A nanobody against a bacterial response regulator

The target was a response regulator from the Terrabacteria group, possibly just one of its domains: MTKPMKYRDLVRLLKNAGFVFAREGKGDHEVWEHPELSRPVILTQTREISPAVTRIALKAIEQLSKNA

The starting nanobody, numbered sequentially along its chain, was: QVQLVESGGGSVQAGGSLRLSCAASGTTSSIDIVGWFRQAPGKEREGVAALVIGNGRAYYADSVKGRFTVSLDNAKNTVYLQMNSLKPEDTALYYCAAVVPRGGGDDYPRETSYWGQGTQVTVSA

Here is the predicted structure of the unmutated complex.
Amino acid sequence: MTKPMKYRDLVRLLKNAGFVFAREGKGDHEVWEHPELSRPVILTQTREISPAVTRIALKAIEQLSKNA
Amino acid sequence: QVQLVESGGGSVQAGGSLRLSCAASGTTSSIDIVGWFRQAPGKEREGVAALVIGNGRAYYADSVKGRFTVSLDNAKNTVYLQMNSLKPEDTALYYCAAVVPRGGGDDYPRETSYWGQGTQVTVSA
């Protein structure tokens, strides 16, 4: 079971893994892209990121480790 | 605030090399990541490379891995994209982007990115 993460902490992980904040999406969404991945990670600009979104982001980071 | 200016684009024959520059000015100490993107006519913009400023790690799209190298010159606040073994498929408008925290303190969950105007790279067969 994936717990929610603070936006600040999750964004730090994304940045350390090489994700770039590429554009704003609809509403208060952020589109984060990585040159090695075809699908972006979409975050909401909230203090805490939901467990569902957190799981998606962490799996994307995990995929980069497997591609190394 | 951060301003980015790309330069170094031009026309070359396939197999040639170019070095792009992304010169940053303003509050450059807040830049966390610099990314390189490209967009060819009729195609979606794609990420090419990313440089994590804090640890110096670089990442590349599979299509450019082994041919392109990103690096940083801290003294000049400039990130370079060295492009070797260029192919016609590399023809595109190349942009750099810098990711910085937006103001408002640690409890305001915002990032922002600043973009240059782009520099054209054209590779002839």

Every structure and binding outcome here was predicted by computation, and none was measured.

1. The starting design was our first reference, and the first mutant combined D32→K, G35→A and T112→S. D32 had formed a salt bridge with target K15, while G35 and T112 grazed target V20 and F21, respectively. The mutant was predicted to lose much of its affinity. No reliable pose emerged. Lysine facing lysine may have been repulsive, but the substitutions could not be separated.

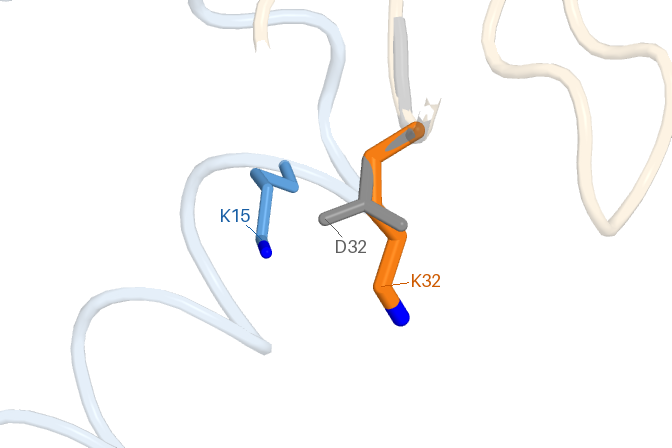
D32→K laid onto the reference pose near target K15, with the old side chain gray, the new one orange and target residues blue. Dashes in these pictures mark polar contacts in a single prediction; some don't hold up in repeat predictions, and the text doesn't count them.

2. D32→N alone removed the charge that paired with target K15. The prediction flagged a loss of affinity. Asparagine still lay against K15, but the salt bridge was gone and several other contacts rearranged. With size nearly unchanged, the negative charge was probably what mattered.

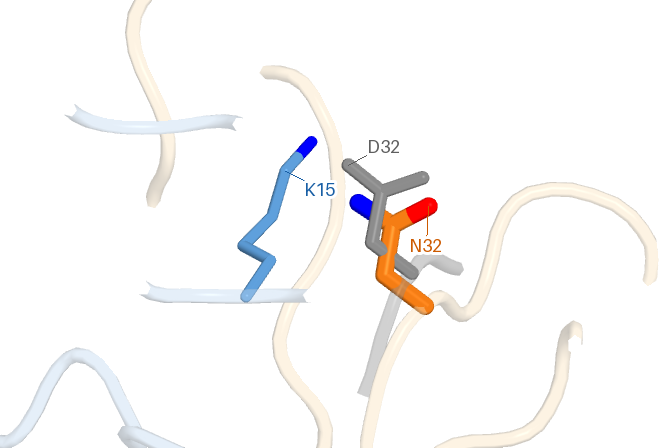
D32→N beside target K15.

3. Y59→S replaced a CDR2 ring that rested on target A17, G18 and H34. The modelled binder now bound less readily. Serine hydrogen-bonded to H34, and binder R57 reached target A17, but these apparently could not replace the ring's broad packing.

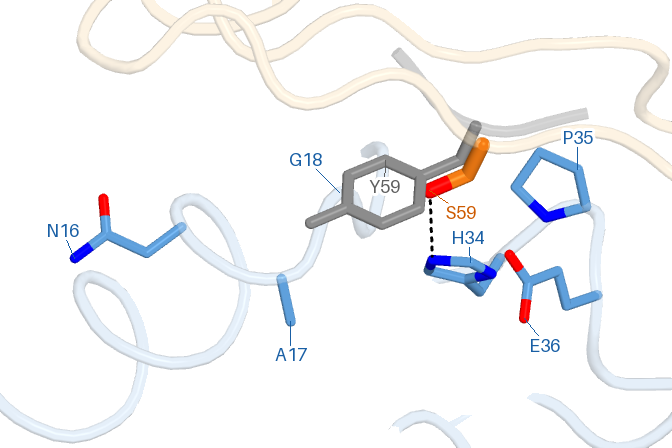
Y59→S with target N16 to G18 and H34 to E36.

4. S113→T altered a CDR3 residue that touched target F21 and hydrogen-bonded to its backbone. Computed affinity increased, and this mutant became the reference. The hydrogen bond survived, and no new contact explained the gain. Threonine's branched side chain favors an extended backbone, which may have steadied it against the target strand.

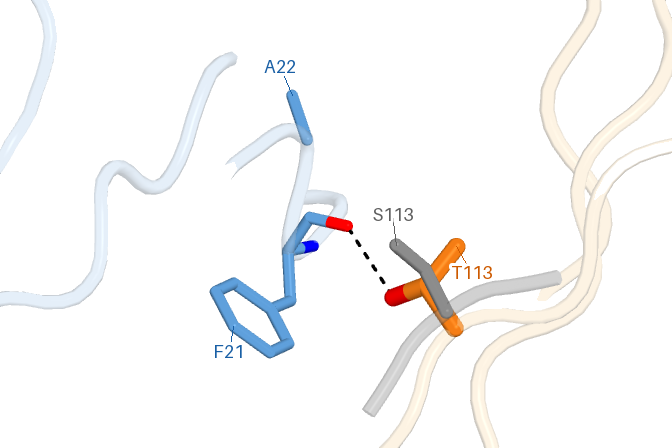
S113→T with target F21 and A22.

5. I33→V shortened a CDR1 side chain that, in this reference, lay on target G18 and V20. The mutant was predicted to gain affinity and became the reference. Valine packed against target K15 instead, perhaps letting the loop settle more comfortably.

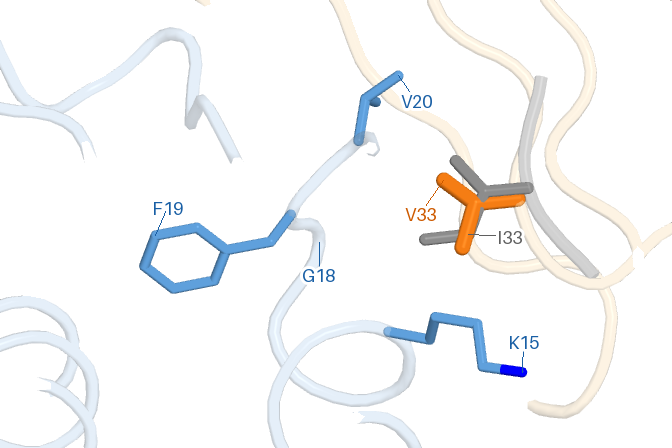
I33→V with target K15, G18, F19 and V20.

6. G54→N added a side chain in CDR2, where glycine had no lasting contact with the target. The prediction pointed to little change in affinity, so the reference stayed. Asparagine only brushed target N16, presumably too lightly to count.

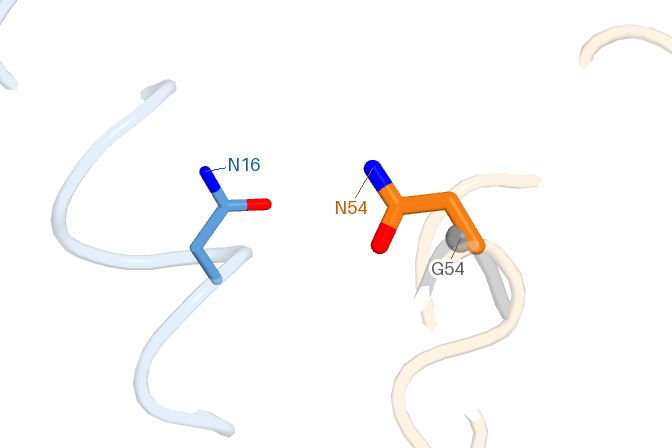
G54→N near target N16.

7. Next came Y108→E, P109→D and E111→Y in CDR3. Y108 had grazed target R47, and P109 had rested on target Y7 and R8. E111 had touched target Y7, V11 and W32, with a backbone hydrogen bond to Y7 and a salt bridge to K15. The modelled binder bound far less readily. Neither new acid found a steady partner, and Y111 retained only the packing on V11 and W32. The pose shifted, and binder R45 lost its hydrogen bond to the backbone of target A22. No single substitution could be blamed.

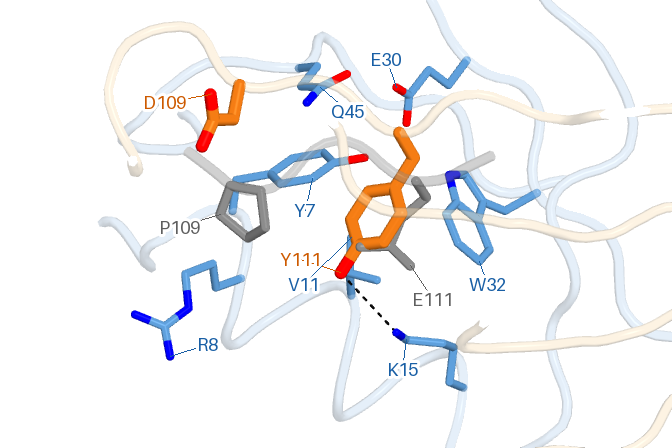
E111→Y and P109→D with target Y7, R8, V11, K15, E30, W32 and Q45.

8. S30→I changed a CDR1 residue with no steady target contact. Computed affinity was about the same, and the reference stayed. Isoleucine found no partner either, so its hydrophobic surface probably went unused.

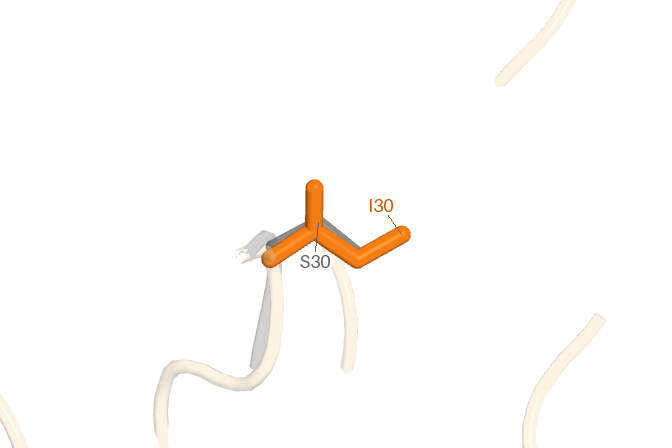
S30→I, with no target residue close enough to draw.

9. This mutant combined V33→I, P109→G and T112→S. V33 had packed on target K15, P109 on target Y7 and R8, and T112 had skimmed target F21. It was predicted to lose a great deal of affinity. Positions 33 and 112 kept their contacts, but G109 scarcely reached Y7, and binder V99 left target W32. Thinner CDR3 packing and the undoing of the earlier valine gain could both have contributed.

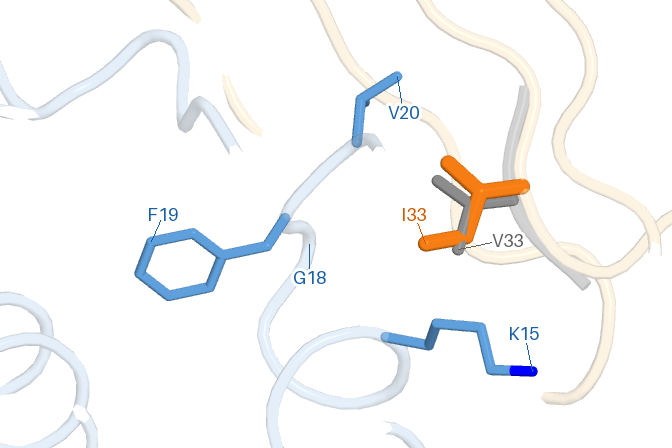
V33→I with target K15, G18, F19 and V20.

10. G35→P, D107→F and R110→Y came together. G35 had grazed target V20, D107 had formed a salt bridge with target R47, and R110 had hydrogen-bonded to target Q45. The prediction signalled weaker binding. Proline packed on V20 and tyrosine on target Y7, Q45 and T46, while phenylalanine hardly met R47. Binder A61 and W115 also left target P35 and A22. The added packing apparently did not repay the lost interactions.

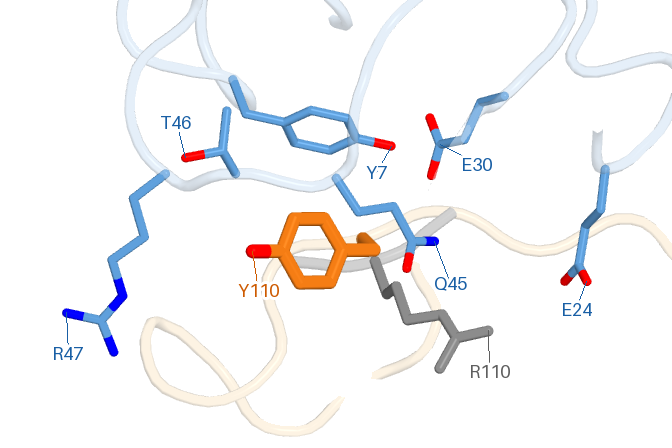
R110→Y with target Y7, E24, E30, Q45, T46 and R47.

11. T112→F put a large ring where threonine had lightly touched target F21. In the model, binding became much less favorable. Phenylalanine made no steady target contact, and the pose shifted, suggesting that its bulk disturbed how CDR3 sat.

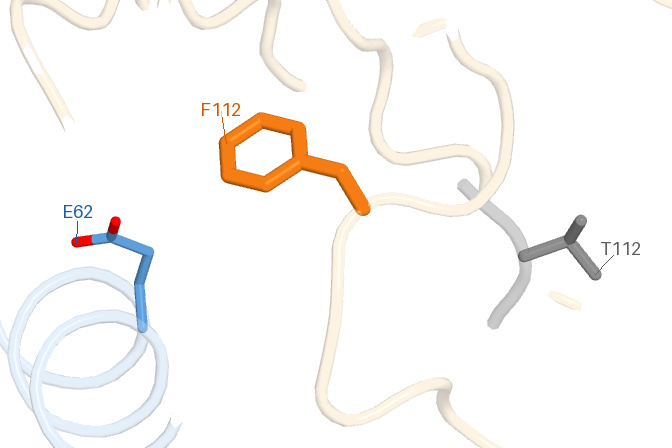
T112→F near target E62, with the old binder laid onto the new pose.

12. We then came to S30→I, P109→G and E111→G. S30 had no steady partner, P109 lay on target Y7 and R8, and E111 held target Y7, V11, W32 and K15. Computed affinity rose, making this the reference. I30 and G111 made no steady contacts, but the backbone of G109 hydrogen-bonded to K15. Binder R45 traded its hydrogen bond to target A22 for a salt bridge with target E33, and binder V33 and Y59 gained target G18 and E36, respectively. The salt bridge from binder D107 to target R47 was lost, as was binder V99's packing on W32. The glycines may have let CDR3 rearrange. Still, S30→I had been neutral alone and P109→G had appeared in a poor mutant, so the credit belonged to the combination.

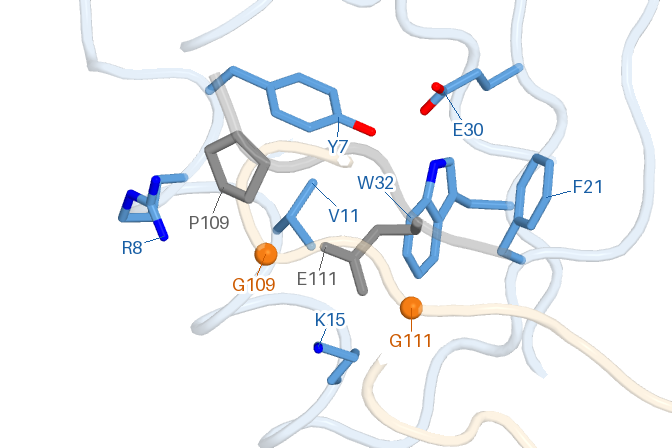
E111→G and P109→G with target Y7, R8, V11, K15, F21, E30 and W32.

13. G35→V added a branched side chain where glycine had just reached target V20. This mutant was expected to lose much of its affinity. Valine did pack on V20, so the contacts offered no explanation. The site may have had little room, consistent with the mutants carrying alanine or proline there.

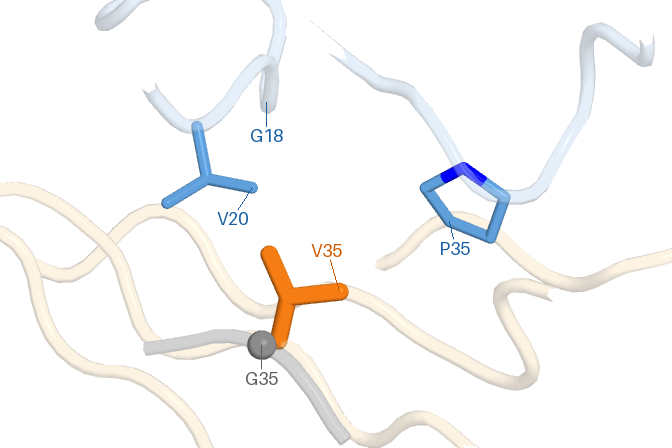
G35→V with target G18, V20 and P35.

14. V52→I enlarged a CDR2 residue resting on target N16. The prediction flagged a drop in affinity. Isoleucine spread onto target A17 and G18, and binder R57 hydrogen-bonded to the backbone of target S65, but binder N55 lost its hydrogen bond to the N16 backbone. The extra bulk may have displaced that neighbor.

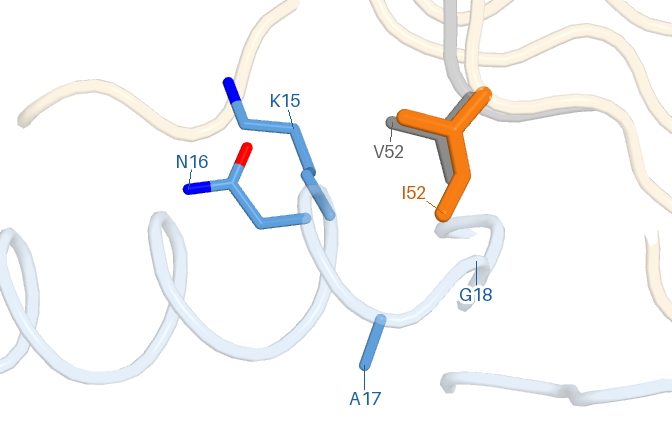
V52→I with target K15, N16, A17 and G18.

15. V52→L, N55→H and R57→L changed CDR2 together. V52 had packed on target N16, N55 had hydrogen-bonded to its backbone, and R57 had brushed target S65 to A68. The binder was predicted to bind far less readily. No pose could be trusted, so crowding around N16 remained only a guess.

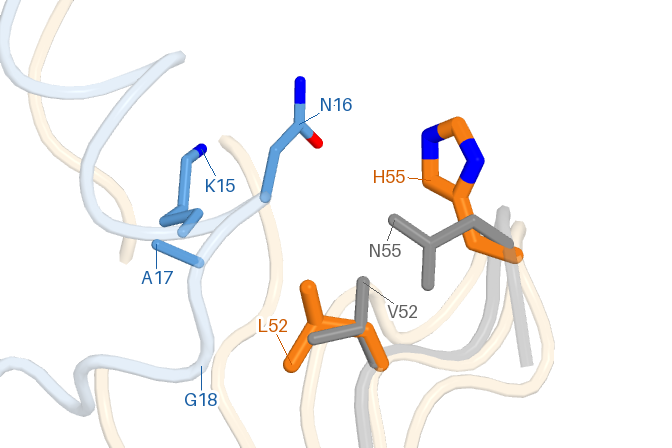
V52→L and N55→H laid onto the reference pose, with target K15 to G18.

16. V33→I came with N55→D and Y108→E. V33 had lain on target K15 and G18, N55 had bonded to the backbone of target N16, and Y108 had packed on target Y7 and Q45. Computed affinity fell sharply. I33 kept only K15, E108 kept only Y7, and D55 lost the hydrogen bond, perhaps because aspartate lacks asparagine's donor group. Binder V52 also left N16, and binder D107 lost a backbone hydrogen bond to Q45. The cost may have been shared.

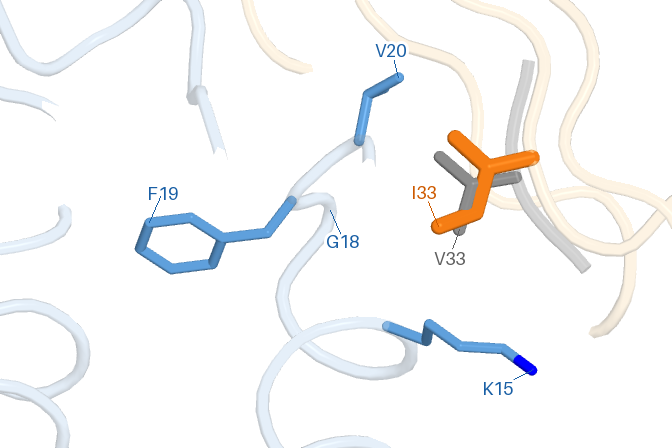
V33→I with target K15, G18, F19 and V20.

17. T113→S removed a methyl group from a residue that packed on target F21 and hydrogen-bonded to its backbone. The mutant was predicted to lose substantial affinity. Serine kept both interactions, and binder V99 even gained target K15, so contacts did not explain the loss. As in mutant 4, threonine was preferred, possibly for its effect on the backbone.

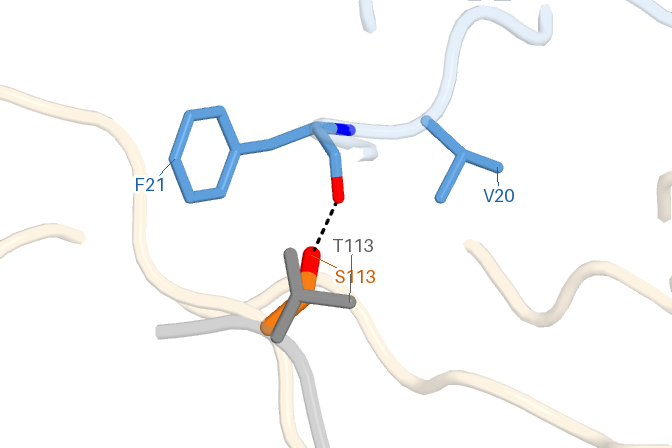
T113→S with target V20 and F21.

The best design was mutant 12, carrying S30→I, I33→V, P109→G, E111→G and S113→T. It had a confidently modelled interface and was predicted to bind far better than the start: QVQLVESGGGSVQAGGSLRLSCAASGTTSIIDVVGWFRQAPGKEREGVAALVIGNGRAYYADSVKGRFTVSLDNAKNTVYLQMNSLKPEDTALYYCAAVVPRGGGDDYGRGTTYWGQGTQVTVSA

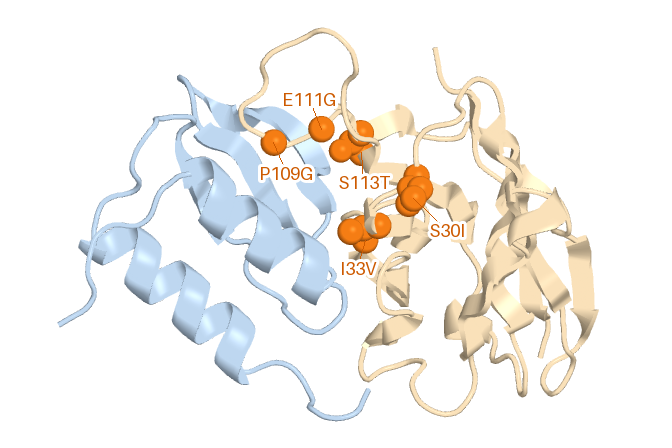
The final complex, with the target pale blue, the binder pale orange and side chains differing from the start as orange spheres.

So what did this target want? Around target K15, the predictions favored an acidic binder D32, a compact V33 and a backbone hydrogen bond from G109. Along target N16 to G18, they favored binder V52, N55 as a hydrogen-bonding partner, and the ring of Y59, which also reached target H34 and E36. On the target strand from V20 to A22, they preferred threonine at binder 113, with hydrophobic F37, V99 and W115 alongside.

In CDR3, the predictions favored glycines at 109 and 111 as part of one combination. In that design, binder Y108 packed on target Y7 and Q45, while binder R110 lay on target Y7, F21 and W32 and formed salt bridges with target E24 and E30. The changes to avoid, by these predictions, were removing the charge at 32, adding bulk at 33, 35, 52 or 112, and placing serine at 59 or 113. Extra contacts alone did not reliably improve predicted binding.